The starting design was a helical minibinder of 77 residues, set against a flavin reductase-like domain-containing protein from Bacillota.

Target sequence: MAFKEIEIKDLNMNPFTLIGNEWLLITAGNENKFNTMTASWGSLGVFWGKNSATIYVRQSRYTKEFIDSNDTFTLSFFSEDYKKALGICGSLSGRDVNKVEKANLTPVFDEISPYFKEAKMTMICKKMYHTDIELANFDEPKFNETMYPDKDYHTIYIAEILKVLVKE

Starting binder: SEEEVFMRVMEILAKYGHPEGMTPRQMVRAMLREMGPQEVAQVLEQFMKAMEEILPDSMMAELEELLRQVREQAAQQ

Predicted complex (target, then binder):
């Protein structure tokens, strides 16, 4: 199946369902070495006058090494048929196993960052800013207790969406 | 089915940012926040069977001990 580039203004989707219920893969690296992780948190919007995506990555995640060492990453969205593949990518570390093979996903390298043939939509993103979640900044202390009992805080990445690919 | 149990656990743990990098204790604590100990015992046992060939033996042993503890907690309910 071929992918076609669309203008972001032509997107017709609900980000709360797309991200929170359907989830996505965050992928970074290149054809020599890359890694991916499943995410159910994020946002799509406009920041600094740019169409942007916000992602959250725990400091312990293997994929963070690839996000930090590359200027770009991809966000890939899938139909419900691939929910098990997303579960696998979210349950295993790429340090220990080849997630992509276990999930039966086909990596594609015809863009600046890897993505997947099976995705229904992929966003090519370029980092603009990042910051760590810090203990001193919790306006609601219960989220530190609930989400970070081991102090494995997320890094927040804000990235410009350069290109949106949809499966024809 | 094994797939249904696997996905049920993954959906629960998604509320905590997915389980990659979680210790077995962290995973069981997250499950106990979302369901009672009787249900955790059932779901955890099925999840362990589904993941038996994937997880390291040391992690499986730790999950077995946690399952025993959860069953004791369930028996006190």
């Amino acid at each position: 199946m071929a992918f076609k580039e669309i203008e972001i203004k032509d997107l017709n989707m609900n980000p709360f369902t797309l991200i929170g219920n359907e989830w996505l893969l965050i992928t970074a690296g290149n054809e020599n070495k890359f890694n991916t992780m499943t995410a159910s948190w994020g946002s799509l919007g406009v920041f600094w006058g740019k169409n942007s995506a916000t992602i959250y990555v725990r400091q312990s995640r293997y994929t963070k090494e690839f996000i930090d060492s590359n200027d770009t990453f991809t966000l890939s969205f899938f139909s419900e048929d691939y929910k098990k593949a997303l579960g696998i990518c979210g349950s295993l570390s790429g340090r220990d196993v080849n997630k992509v093979e276990k999930a039966n996903l086909t990596p594609v390298f015809d863009e600046i960052s890897p993505y997947f043939k099976e995705a229904k939509m992929t966003m090519i993103c370029k980092k603009m800013y990042h910051t760590d979640i810090e203990l001193a900044n919790f306006d609601e202390p219960k989220f530190n207790e609930t989400m970070y009992p081991d102090k494995d805080y997320h890094t927040i990445y804000i990235a410009e969406i350069l290109k949106v690919l949809v499966k024809e | 089915s094994e797939e249904e149990v696997f996905m049920r656990v993954m959906e629960i743990l998604a509320k905590y940012g997915h389980p990659e990098g979680m210790t077995p204790r962290q995973m069981v604590r997250a499950m106990l926040r979302e369901m009672g100990p009787q249900e955790v015992a059932q779901v955890l046992e099925q999840f362990m069977k589904a993941m038996e060939e994937i997880l390291p033996d040391s992690m499986m042993a730790e999950l077995e001990e946690l399952l025993r503890q959860v069953r004791e907690q369930a028996a006190q309910q």

The binder's first helix laid Phe6, Met7, Met10 and Ala14 across a target surface formed by Trp23 and the helix spanning Lys83 to Ser91. In the following loop, His18 hydrogen-bonded to target Ser40, and Glu20 formed a salt bridge with target Lys99. Further along, binder Gln26 reached target Asp150, and binder Ile54 touched target Leu92.

All structures and binding outcomes here were computed, not measured. Each variant was compared with its parent, the leading design at that point.

## Variant 1: Arg25Lys and Ile54Leu

Arg25Lys with Ile54Leu left predicted binding about unchanged, and the parent was kept. Neither basic residue at position 25, in the second helix, held a lasting target contact. In the third helix, Leu54 traded target Leu92 for Lys102, apparently an even exchange.

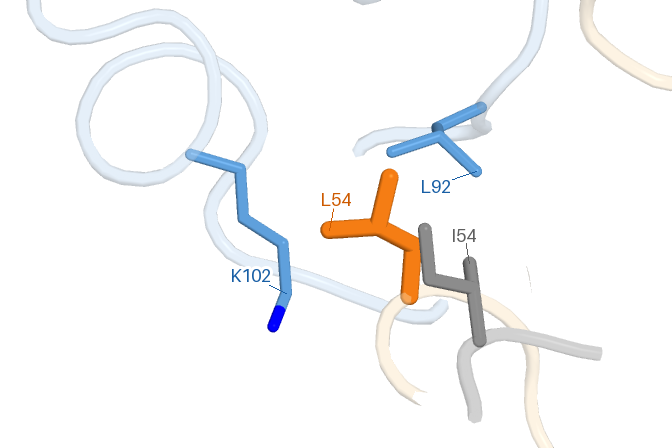
Ile54Leu near target Leu92 and Lys102, with the old side chain gray, the new one orange and target residues blue. Here and below, any dashes link polar atoms that lie close in one sampled model; a bond that most other predictions lack is treated as absent in the text.

## Variant 2: Tyr16Asp and Pro19Leu

Combining Tyr16Asp and Pro19Leu gave a poorer predicted binder, which was set aside. Position 16 retained its backbone hydrogen bond to target Arg58. The pose shifted, and Leu19 left proline's target partners, Gly90 and Ser91, for Trp23 and Thr38, forming a backbone hydrogen bond with the latter. Losing the aromatic ring at 16 may have outweighed this, but the two effects were not separated.

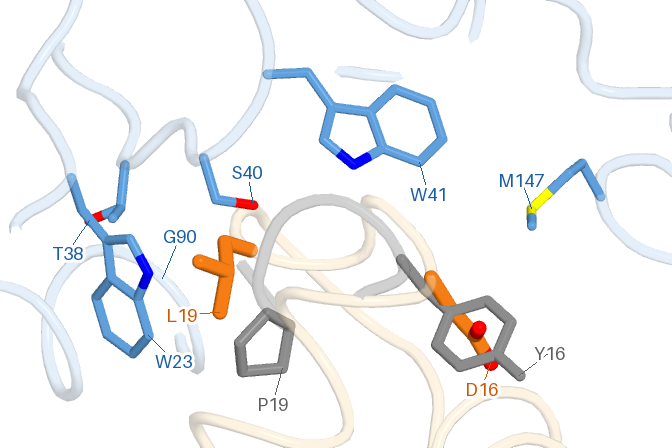
Pro19Leu and Tyr16Asp near target Trp23, Thr38, Gly90 and Met147, with the old binder laid onto the new pose.

## Variant 3: Pro19Thr and Gly21Ala

The loop substitutions Pro19Thr and Gly21Ala were computed to be roughly neutral and were not retained. Unlike proline, threonine has a backbone NH to donate, and Thr19 bonded to target Thr38 through both backbone and side chain. Ala21 added a backbone bond to target Leu92. Lost contacts between the first helix and target Lys84 and Ser91 may have offset these gains.

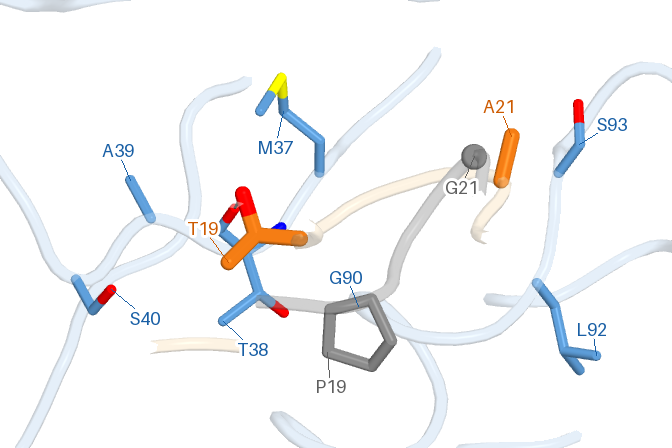
Pro19Thr and Gly21Ala near target Thr38, Leu92 and Ser93, with the old binder laid onto the new pose.

## Variant 4: Phe6Asn

On its own, Phe6Asn was predicted to weaken binding, so phenylalanine stayed. Its ring had covered target Gly87, Ile88 and Ser91, whereas asparagine found no consistent partner. Glycine leaves a helix surface exposed, and a small polar side chain was probably a poor cover for it.

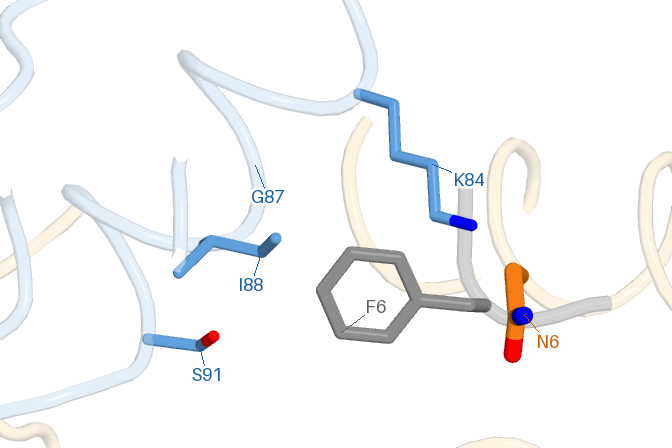
Phe6Asn beside target Lys84, Gly87, Ile88 and Ser91.

## Variant 5: Met10Arg and Gln26Glu

Met10Arg together with Gln26Glu was computed to be strongly unfavorable and was dropped. Met10 had rested against target Gly87 and Ser91, and Gln26 had hydrogen-bonded to target Asp150. The variant could not be placed reliably on the target, so its contacts could not show which new charge was responsible.

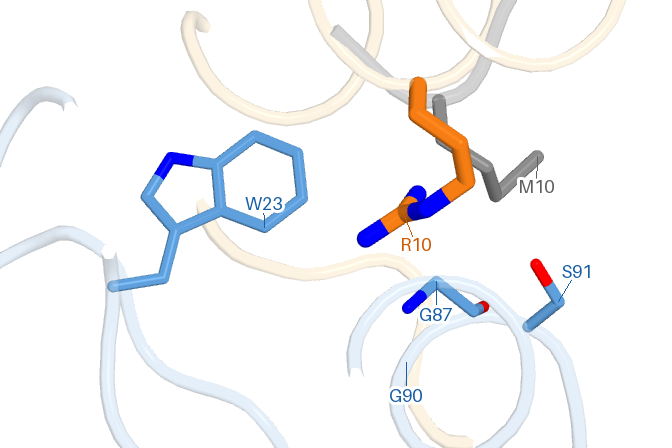
Met10Arg with target Trp23, Gly87, Gly90 and Ser91.

## Variant 6: Glu20Ala and Met51Leu

Glu20Ala with Met51Leu made a poorer predicted binder, and the parent stood. Ala20 preserved the backbone bonds to target Arg61 and Gly90 but could not form the salt bridge to Lys99. Binder His18 also lost its bond to target Ser40. Since position 51, in the third helix, only grazed the target in either form, the missing carboxylate was the likelier cause.

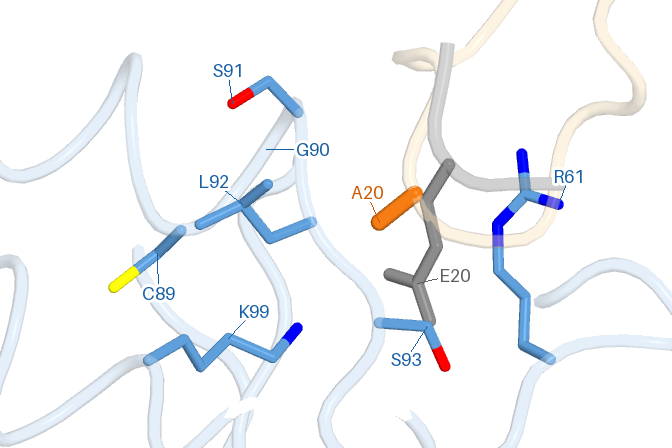
Glu20Ala among target Arg61, Gly90, Leu92, Ser93 and Lys99.

## Variant 7: Pro19Met and Glu20Asp

Pro19Met and Glu20Asp were together predicted to strengthen binding, and this variant became the parent. Met19 lay against target Trp23 and Thr38, with a backbone bond to Thr38. The shorter Asp20 kept the Lys99 salt bridge and both backbone bonds, while gaining a hydrogen bond to target Thr63 and contact with Met37. Nonpolar packing beside a well-paired charge plausibly seated the loop better, though neither substitution could be credited alone.

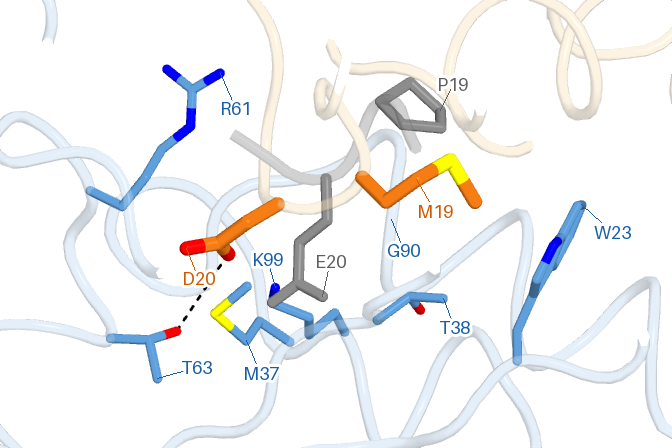
Glu20Asp and Pro19Met near target Trp23, Thr38, Thr63 and Lys99, with the old binder laid onto the new pose.

## Variant 8: Met19Arg

The single substitution Met19Arg was computed to be unfavorable, so methionine remained. Arginine still reached target Trp23 and Thr38, and added Ala39, but the backbone bond to Thr38 disappeared, as did binder Asp20's backbone bond to target Arg61. A bulky charge without an acidic partner probably disturbed the loop.

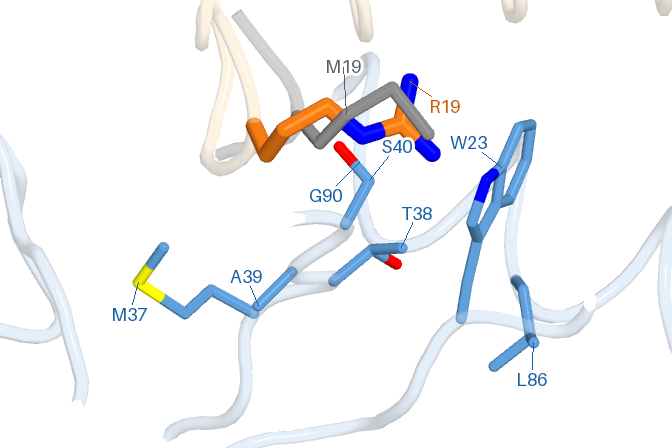
Met19Arg among target Trp23, Thr38, Ala39 and Ser40.

## Variant 9: Gln26Glu

Gln26Glu alone produced a better predicted binder and was carried forward. In the parent, Gln26 had hydrogen-bonded to target Arg61, and glutamate turned this into a salt bridge. That attraction apparently outweighed repulsion from nearby target Asp150 and Asp152. The result also cast suspicion on Met10Arg in variant 5, although that variant had a different parent.

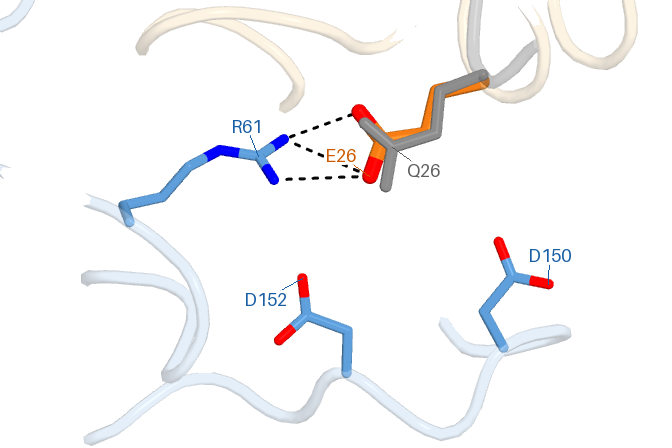
Gln26Glu near target Arg61, Asp150 and Asp152.

## Variant 10: Asp20Asn and Arg33Gln

Predicted binding weakened with Asp20Asn and Arg33Gln, and both were discarded. Asn20 kept its backbone bonds and gained a hydrogen bond to target Arg61, but lost the links to Lys99 and Thr63. In the second helix, Gln33 gave up arginine's hydrogen bonds to the backbone of target Glu145 and Thr146. Either loss could have mattered.

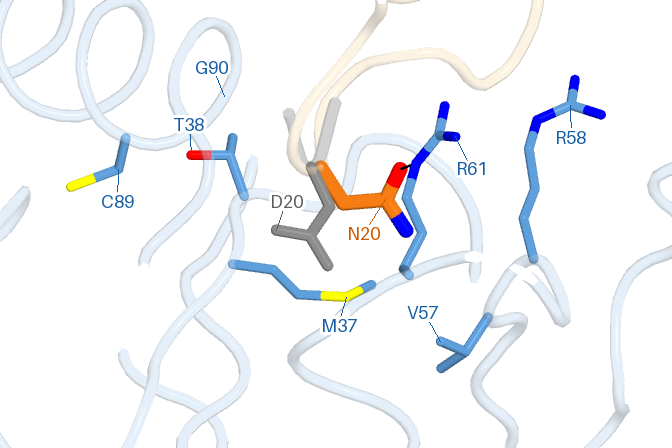
Asp20Asn near target Met37, Arg61 and Gly90.

## Variant 11: Arg25Lys and Arg33Met

Arg25Lys paired with Arg33Met made little difference to predicted binding, leaving the parent in place. Met33 still touched target Thr146 but lacked arginine's hydrogen bonds, while Lys25 gained a salt bridge to target Asp150. Either the changes cancelled or the Arg33 bonds counted for little, which would implicate Asp20Asn in variant 10.

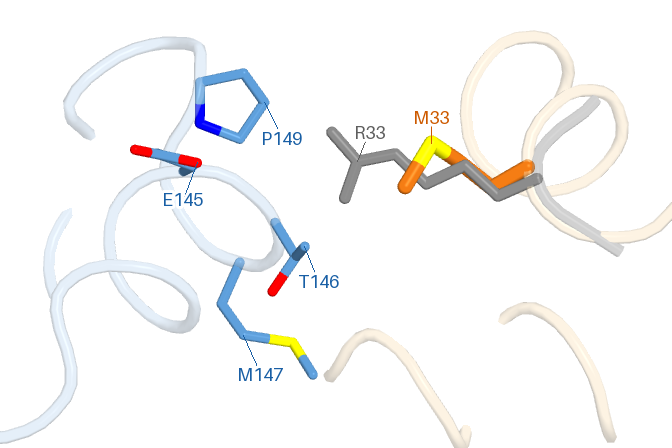
Arg33Met beside target Glu145, Thr146, Met147 and Pro149.

## Variant 12: Ala14Lys and Arg25His

Ala14Lys with Arg25His was computed to be unfavorable and went no further. Position 25 had hardly engaged the target, but Ala14 had sat against target Trp23 with backbone bonds to Ser40 and Trp41. Lysine reached target Gly20 but lost the Ser40 bond, and binder Phe6, Met10 and Glu11 each lost a contact. The long side chain may have nudged the helix out of place.

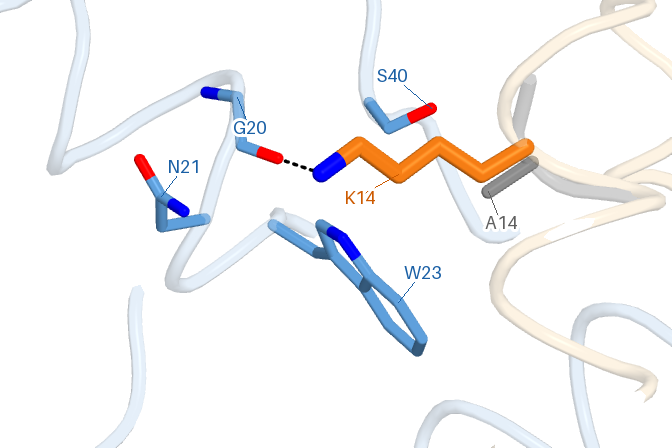
Ala14Lys near target Gly20, Asn21, Trp23 and Ser40.

## Variant 13: Asp20Ile and Ile54Arg

Asp20Ile and Ile54Arg yielded a far poorer predicted binder, which was rejected. No trustworthy binding arrangement emerged, so any explanation rested on the parent's contacts. Isoleucine could not have replaced aspartate's polar bonds to target Thr63 and Lys99, and arginine put a charge where Ile54 had met the nonpolar target Leu92.

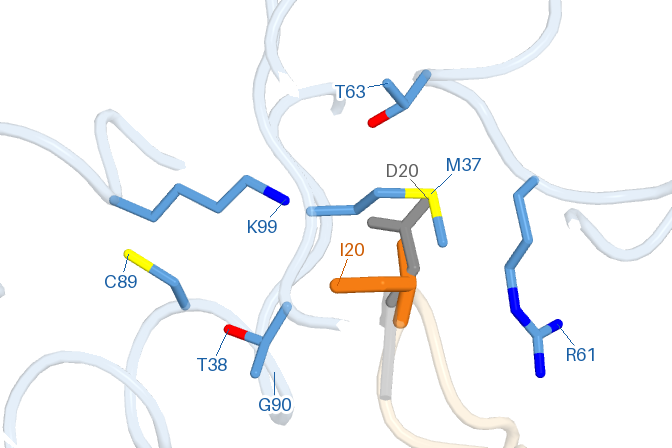
Asp20Ile with target Met37, Arg61, Thr63 and Lys99.

## Variant 14: Met10Arg and Tyr16Leu

Met10Arg with Tyr16Leu was predicted to weaken binding greatly, and the parent was retained. Leu16 preserved tyrosine's contacts with target Arg58 and Met147. Arg10 lost target Gly87 and bonded to the backbone of Gly90, while the binder loop lost backbone bonds to target Thr38 and Leu92. Both variants carrying Arg10 fared very badly, suggesting that it crowded the loop's site, though it was never tested alone.

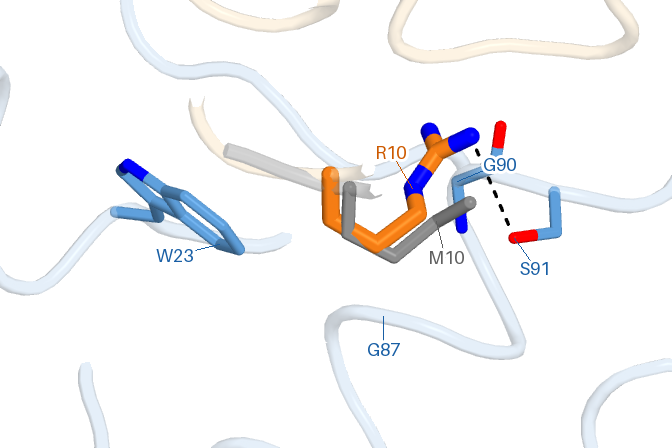
Met10Arg near target Trp23, Gly87, Gly90 and Ser91.

## Variant 15: His18Tyr and Met22Val

His18Tyr and Met22Val, both in the loop, were computed to be favorable and entered the parent. His18 had by then been hydrogen-bonded to target Arg58, and tyrosine lay against that residue instead, a pairing that often suits aromatic rings. Val22 kept the contact with target Ser91 and added a backbone bond to Gly90. Either change might have steadied the loop.

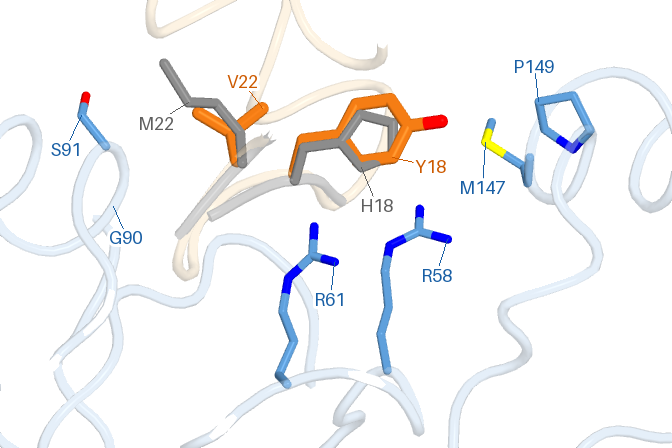
His18Tyr and Met22Val near target Arg58, Arg61, Gly90 and Ser91.

## Variant 16: Arg29Tyr and Met60Leu

With Arg29Tyr and Met60Leu, predicted binding stayed about level, and neither was adopted. In the second helix, Tyr29 remained against target Pro149 but exchanged the Asp150 salt bridge for hydrogen bonds to the backbone of Glu145 and Thr146, seemingly a fair trade. Position 60, in the fourth helix, did not engage the target in either form.

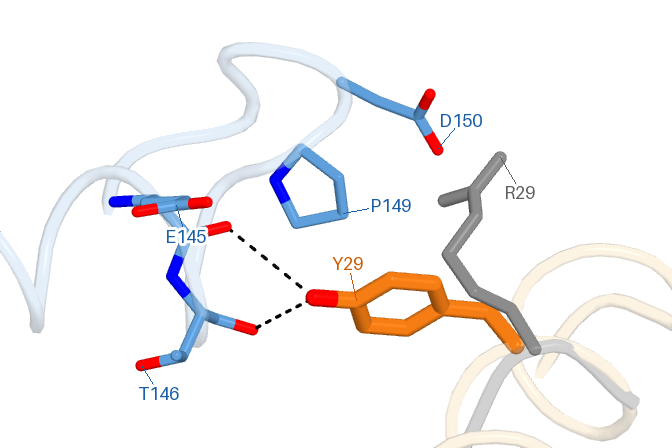
Arg29Tyr beside target Glu145, Thr146, Pro149 and Asp150.

## The resulting design

Variant 15 was the best overall, combining His18Tyr, Pro19Met, Glu20Asp, Met22Val and Gln26Glu. It was a far better predicted binder than the starting design, with a confidently modelled interface.

Final binder: SEEEVFMRVMEILAKYGYMDGVTPREMVRAMLREMGPQEVAQVLEQFMKAMEEILPDSMMAELEELLRQVREQAAQQ

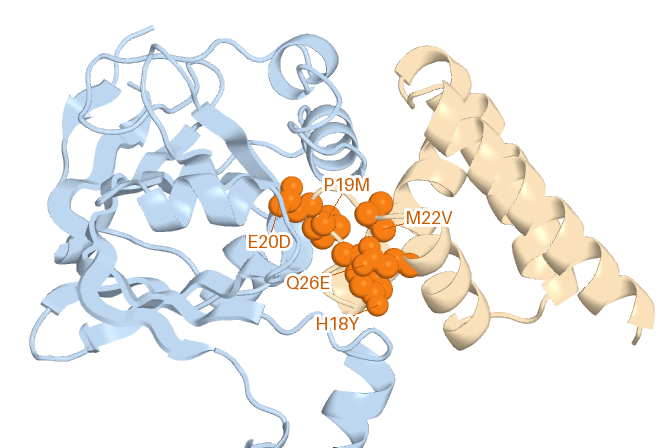
The whole final complex, with the target pale blue, the binder pale orange and side chains that differ from the start as orange spheres.

## What the predictions favored

The first helix and the following loop carried most of the interface. On the helix, the predictions favored nonpolar cover for target Trp23 and Gly87, supplied by Phe6, Met7 and Met10, with a small residue at 14.

In the loop, they favored Tyr18 against target Arg58, Met19 against Trp23 and Thr38, Asp20 paired with Lys99 and Thr63, and Val22 beside Ser91. Backbone bonds to target Thr38, Arg58, Arg61, Gly90 and Leu92 held this segment in place. On the second helix, an acid at 26 suited target Arg61, while binder positions 25, 29 and 33 tolerated some replacements.

The predictions argued against asparagine at binder position 6 and arginine at 19, each tested alone. On the less direct evidence of paired substitutions, they also discouraged long basic side chains at 10 and 14, replacing Tyr16, and removing the negative charge at 20.